A binder for this phosphoesterase has to cope with mixed chemistry: the site spans helix, strands and loops, and sets acidic side chains, a cluster of arginines and nonpolar patches side by side. A charge that suits one neighbour may repel the next.

Target sequence: MYSVGVPLPPAIRALVRDFRPLLTGFERVRETRETTLVAKRLDADDRREYLRAARDAKAALRGAPAFEARVSETGVFEEPARGPGPLVYLAVESPGLERVHRRLVAELGGVDGLEGDDYVPHVTLARDGSSRARERVRSHDFDPVTWTVEELELYDARHGERIETVSLPA

Starting design, a 73-residue minibinder: QDIRDLLRIVRRLIRIFSDMIELLAAERRRAEARGDERGAERARSAIARYDAILRFLRRLRFRLISRSGINQS

Co-folded model of the target and the binder:
């Protein structure tokens, strides 16, 4: 389970922590350290396949500029493409991230329903919550966070580990 | 109209305008390289207009995703 991800800045990690008390009533809550923003899933079952996919991903990212990302709203996927729903998330608005995603799909292929035109950049907070719990999350006001993404990371989701980073020029 | 059909159309429009901006950025760079300042300015102006359209389309996409989630059986 490998991916290209967007490192979350301290302000986003703080925001995730601020939501934590509101996630009572969800069956699956993402731990703060496991919280991710996926730019592209890598289809690799072992290390040899990963190294090839990572090399191709890095080639696709050559010359891609740094870009902005913004979180200002929460959202809900009632029937997410993967895993149990409903899923509550921080909605990410980033045209640059969407461009990076399209570059990676062009090189590596995309997963129907999850990637390409179906891609919805987001930070998952929790899954499988009651209607009351979901409404509590939806109605919570917070100050928007905007940041510049100056690097991407290659990430091992099974072990929750960053493998390496890819710098994005200004 | 089915919300899913409308969402598919909006996603397609986002792709089209995003691709047009990339082409215009390449044209802007070529105009700059040859010293064609009017050509570069025309490209910059078109990019700005298409960026405004994309902001609207992305907000619409978010509303449609939220509405389809509310209406699921």
């Amino acid at each position: 389970m490998y991916s290209v991800g967007v490192p979350l800045p301290p302000a986003i990690r703080a925001l995730v922590r601020d939501f934590r008390p509101l996630l009572t009533g969800f069956e699956r809550v993402r731990e703060t350290r496991e919280t991710t923003l996926v730019a592209k899933r890598l289809d690799a079952d072992d290390r040899r396949e990963y190294l090839r996919a990572a090399r191709d991903a890095k080639a696709a990212l050559r010359g891609a500029p740094a870009f902005e990302a913004r979180v200002s709203e929460t959202g809900v996927f009632e029937e997410p493409a993967r895993g149990p729903g409903p899923l509550v998330y921080l909605a990410v608005e980033s045209p640059g991230l969407e461009r990076v995603h399209r570059r990676l799909v062009a090189e590596l292929g995309g997963v129907d329903g999850l990637e390409g035109d179906d891609y919805v950049p987001h930070v998952t907070l929790a899954r499988d919550g009651s209607s009351r719990a979901r409404e509590r999350v939806r109605s919570h006001d917070f100050d928007p966070v905007t940041w510049t993404v100056e690097e991407l990371e290659l990430y091992d989701a099974r072990h929750g580990e960053r493998i390496e980073t890819v710098s994005l020029p200004a | 109209q089915d919300i899913r059909d409308l969402l598919r159309i909006v996603r397609r429009l986002i792709r089209i305008f995003s691709d047009m901006i990339e082409l215009l950025a390449a044209e802007r760079r070529r105009a700059e390289a040859r010293g064609d300042e009017r050509g570069a300015e025309r490209a910059r102006s078109a990019i700005a207009r298409y960026d405004a359209i994309l902001r609207f389309l992305r907000r619409l996409r978010f509303r449609l995703i939220s509405r389809s989630g509310i209406n699921q059986s």

Every structure here is modelled, and every verdict on binding comes from a prediction rather than a measurement.

At the start, R11 and R15 on the binder's first helix form salt bridges with target D118 and D117, respectively. On its second helix, R58 and R61 pair with target E98, F62 rests against target E73 and A91, and I65 against target F77 and V120. All mutations are in the binder.

Q: How does I14M/S18T/E22D/F62R compare with the starting design?

A: It ranks lower. Binder I14, S18 and E22 only graze the target beforehand, so suspicion falls on F62R, which puts a charge where a ring covered nonpolar target A91. The mutant has no reliable modelled placement to confirm this.

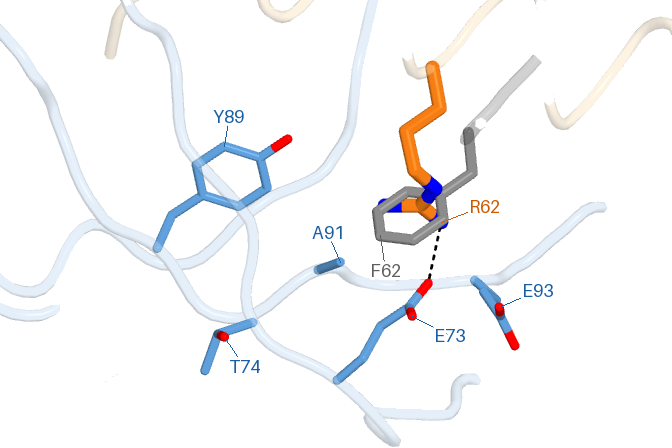
F62R beside target E73, Y89 and A91, with the old side chain gray, the new one orange and target residues blue. Here and below, any dashes link polar atoms that lie close in one sampled model; some don't hold up in repeat predictions, and the text doesn't count them.

Q: What does F62P/I65V do to the starting design?

A: The pair is expected to reduce affinity. Its binding geometry is uncertain, but proline tends to disrupt a helix, and valine has less reach than isoleucine toward target F77 and V120. Either could be responsible.

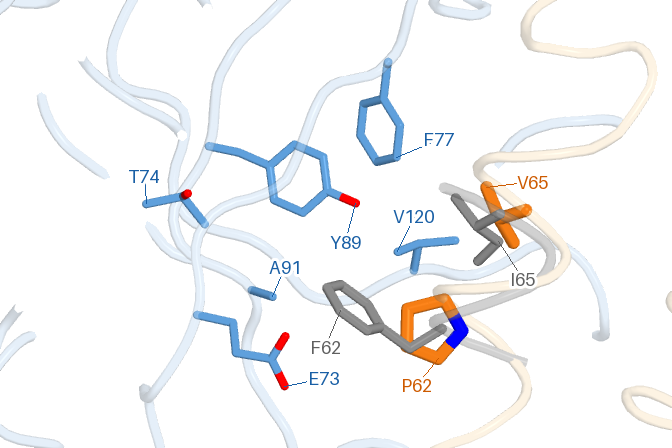
F62P/I65V laid onto the earlier design's pose, near target E73, F77, A91 and V120.

Q: Where does I14Y/R58N/R61N/F62Y rank?

A: Lower than the starting design. Neutral asparagines cannot replace the salt bridges to target E98, and tyrosine adds a hydroxyl to the ring that met target A91. These are only possible causes, since the mutant cannot be placed with confidence.

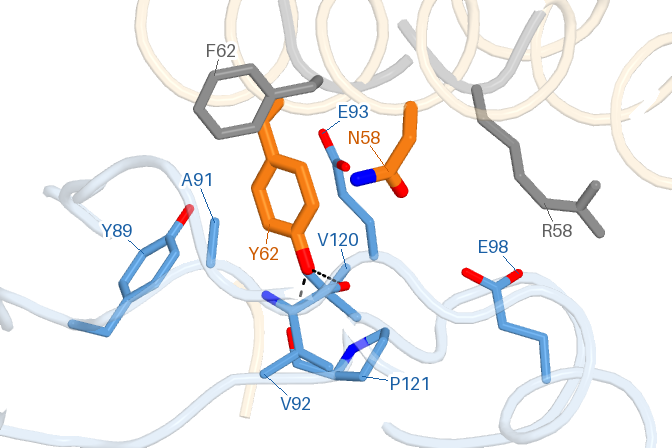
F62Y and R58N with target Y89, A91, E93 and E98.

Q: What follows from R58M/R61E/I65R/S73P?

A: The rank is about the same, and the starting design stays. This is surprising, because both arginines that paired with target E98 disappear and nonpolar binder I65 becomes charged. The effects may offset one another, but there are no trustworthy new contacts to explain the tie.

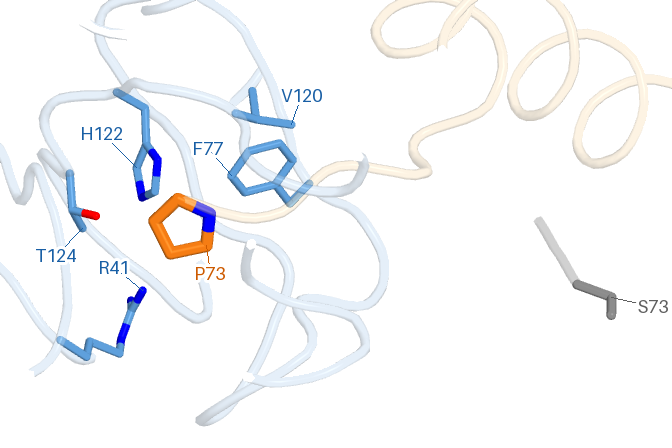
S73P laid onto the earlier design's pose, near target R41, F77 and H122.

Q: How does R58I/S73N fare?

A: It ranks far higher and becomes the best design so far. Binder R58 paired with target E98 but also sat near the like charge of target R102. Isoleucine sheds that charge and lies against target E93 and P95, while binder L54 gains contact with P95 and binder R55 a salt bridge to E93. At the binder's tip, where serine had no steady partner, N73 hydrogen-bonds to target R41 and touches target L114 and H122. Relieved repulsion and a new anchor may both contribute.

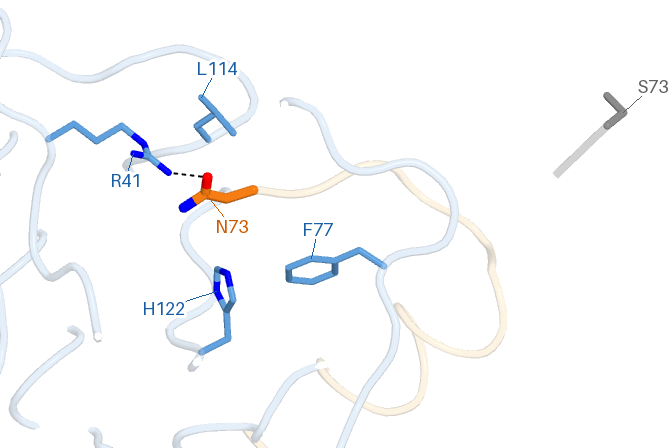
S73N, with the old binder laid onto the new pose, among target R41, L114 and H122.

Q: With R58I/S73N carried forward, what is the effect of S18W/Q72F?

A: A large reduction in affinity is expected. Tryptophan makes fuller contact with target R99 and R102 than serine did. However, binder Q72 lay against target F77 and V120 and shared a backbone hydrogen bond with target A81, whereas F72 merely brushes target G113. A dislodged tail may outweigh the added packing.

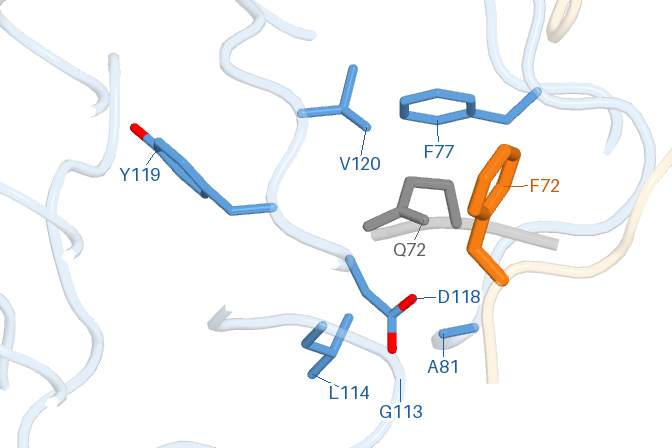
Q72F with target F77, A81, G113 and V120.

Q: How does R11Y/I58K/I65V/N73F compare with the best design so far?

A: It ranks far lower, with no dependable pose. The mutations remove the partner of target D118, restore a positive charge at binder position 58, shorten the side chain facing target F77 and delete the amide that bonded to target R41. The blame cannot be apportioned.

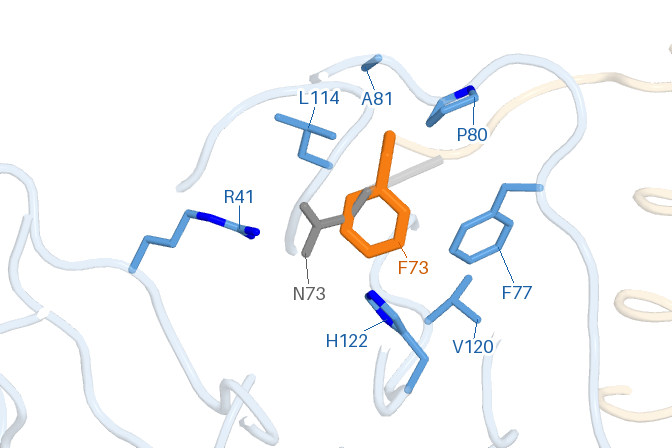
N73F with target R41, F77, L114 and H122.

Q: What happens with I21K/I58R?

A: Affinity is expected to drop sharply. Binder I21 was just touching target R99, and arginine at binder position 58 previously sat near target R102, so both mutations plausibly bring positive charge toward positive charge. The new geometry is unresolved, but keeping binder N73 does not rescue this mutant.

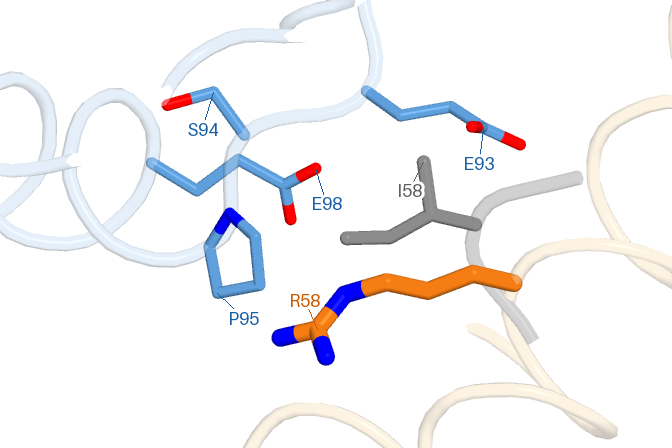
I58R with target E93, P95 and E98.

Q: What is predicted for R11N/L54I?

A: It ranks lower. Binder N11 keeps arginine's hydrogen bond to the backbone of target D117 but loses the salt bridge to target D118, while binder I54 still meets target P95. The lost bridge is the likelier cause, although new ones appear elsewhere with target R99 and R103.

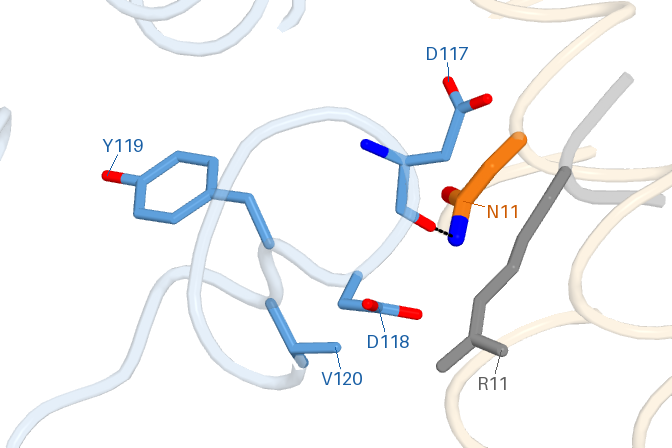
R11N with target D117, D118 and Y119.

Q: And for R11H/S66N?

A: This mutant ranks far lower. Histidine also holds the backbone of target D117 without pairing with D118. Binder N66 turns serine's faint contacts into a hydrogen bond to the backbone of target V76, but binder R61 loses its bond to that of target Y119. Losing binder R11 again looks costly, though the contacts do not fully explain the size of the fall.

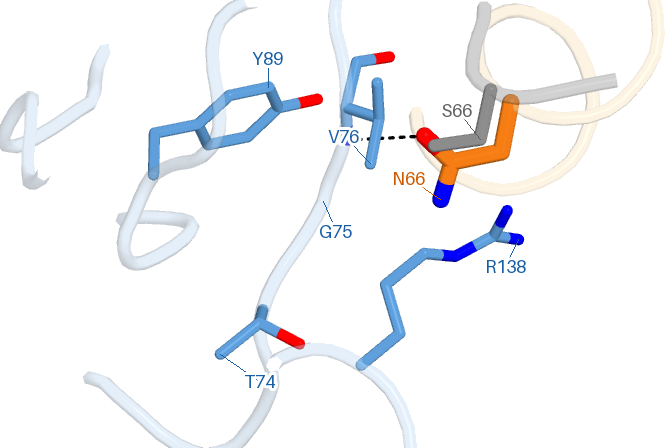
S66N with target G75, V76 and Y89.

Q: Where does R15K/E22K/R63H/G69Y land?

A: Far lower than the best design so far. Binder K15 loses arginine's salt bridge to target D117, and H63 offers target E73 only a hydrogen bond in place of a bridge. K22 leaves target R99, as like charges might, and Y69 finds no steady partner. The binder's tail also loses contacts, so several losses may add up.

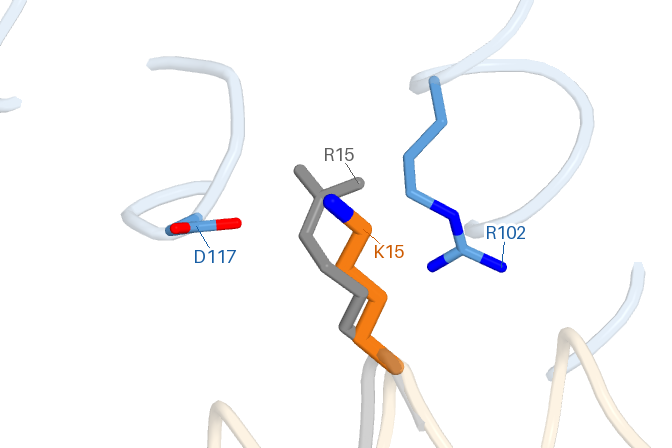
R15K with target R102 and D117.

Q: What does S18Q/R61L do?

A: It is expected to reduce affinity. Binder Q18 gains hydrogen bonds to target R99 and the backbone of target P95. Yet L61 makes no lasting contact, where arginine held both target E98 and the backbone of target Y119. That loss probably outweighs the gain.

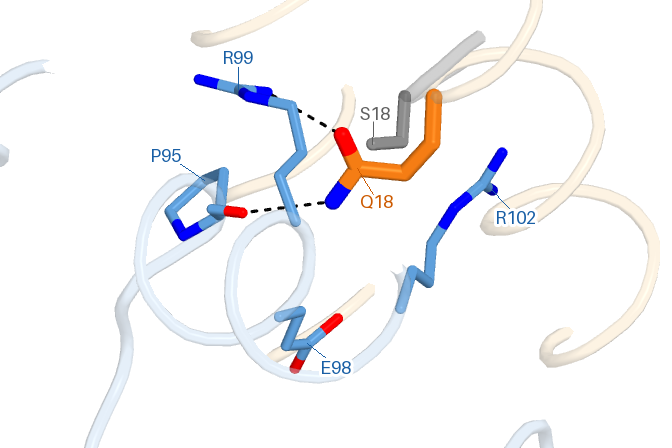
S18Q with target P95, R99 and R102.

Q: How does S18V/A25F fare?

A: It ranks higher and becomes the best design so far. Where serine hardly reached the target, binder V18 nestles against target E98, R99 and R102. F25 meets target P65 and R99, where alanine had no steady contact, and binder E22 gains a salt bridge to target R103. Charged side chains have hydrocarbon stems, which may be why nonpolar partners suit this patch, though neither mutation is tested alone.

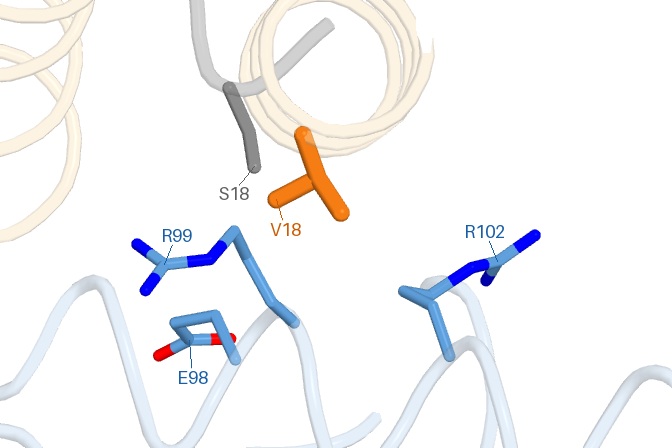
S18V with target E98, R99 and R102.

Q: With S18V/A25F also in place, what comes of D19E/D51E/F62V/Q72S?

A: The set is expected to enhance affinity and is kept. Binder E19, like the aspartate before it, has no steady contact, and E51 preserves contact with target P95. V62 retains only target A91 from phenylalanine's broad footprint, and S72 gives up glutamine's by now faint contacts. Binder R55 regains packing against target E93, but the contacts do not clearly explain the improvement.

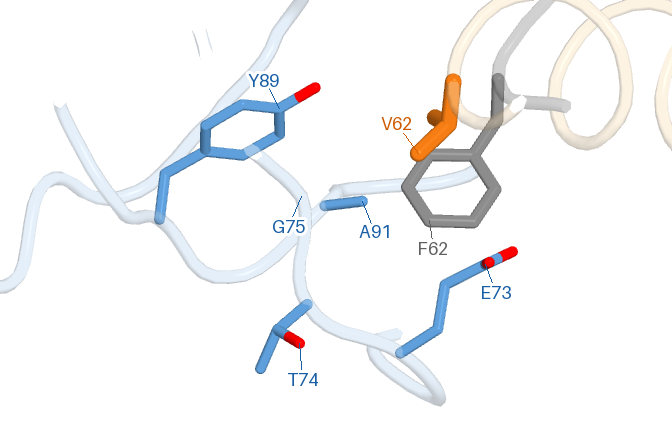
F62V with target E73, Y89 and A91.

Q: What does E51S/R59E do to that design?

A: The mutant ranks lower. Binder R59 formed a salt bridge with target E93, and glutamate keeps the contact while turning attraction into likely repulsion. The shorter S51 also nearly loses target P95, so the charge reversal may not act alone.

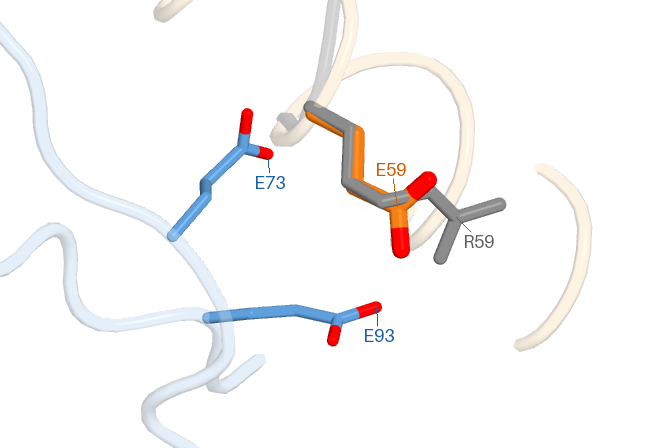
R59E with target E73 and E93.

Q: What is the result of R15A/I58L?

A: Predicted affinity is essentially unchanged, and the pair is not kept. Leucine meets target E93 and E98 just as isoleucine does. Alanine gives up the salt bridge to target D117 but also removes a positive charge near target R102, and these effects may cancel.

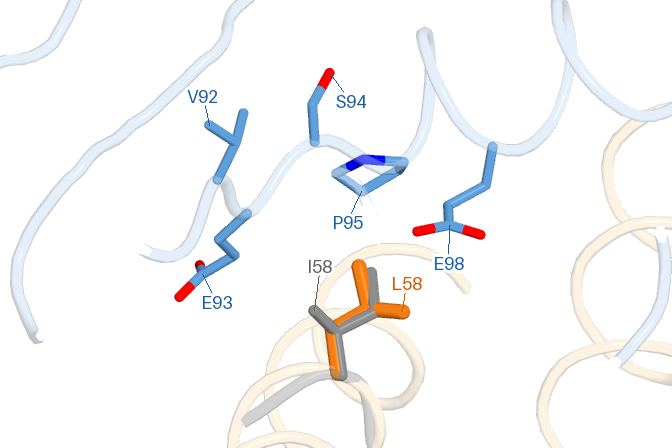
I58L with target E93, P95 and E98.

The overall best design carries S18V/D19E/A25F/D51E/R58I/F62V/Q72S/S73N. It ranks far higher than the start, and its interface is predicted with confidence.

Final sequence: QDIRDLLRIVRRLIRIFVEMIELLFAERRRAEARGDERGAERARSAIARYEAILRFLIRLRVRLISRSGINSN

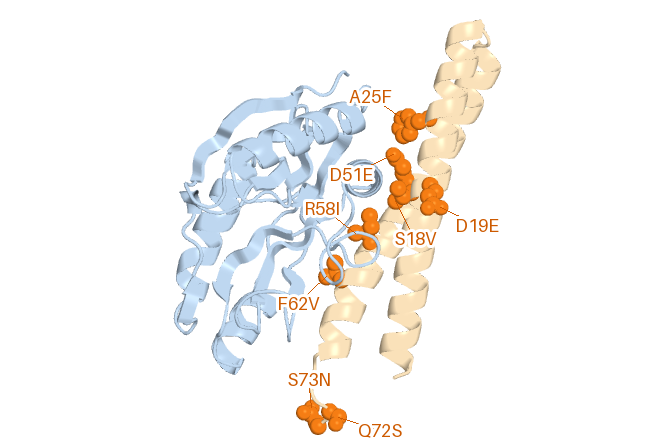
The whole final complex, with the target pale blue, the binder pale orange and side chains that differ from the start as orange spheres.

The predictions favor a binder with a nonpolar centre: isoleucine or leucine at position 58 against target E93 and E98, L54 on target P95, and V18, I21 and F25 around target R99. Binder positions 62 and 65 supply nonpolar contact with target A91 and with F77 and V120, respectively, and valine suffices at 62.

Around this centre they favor complementary polar groups: binder R11 for target D118, R55 and R59 for target E93, R61 for target E98, R63 for target E73, and E22 for target R99 and R103. Binder R15 appears more dispensable. Binder N73 arrives with the largest gain, although its contacts are not among the main ones in the final model.

The predictions argue against positive charge at binder positions 21, 22 and 58, negative charge at 59, proline within the second helix, and giving up R11 or R61 for hydrogen bonds elsewhere. Because every mutant carries several mutations, each of these preferences remains an inference.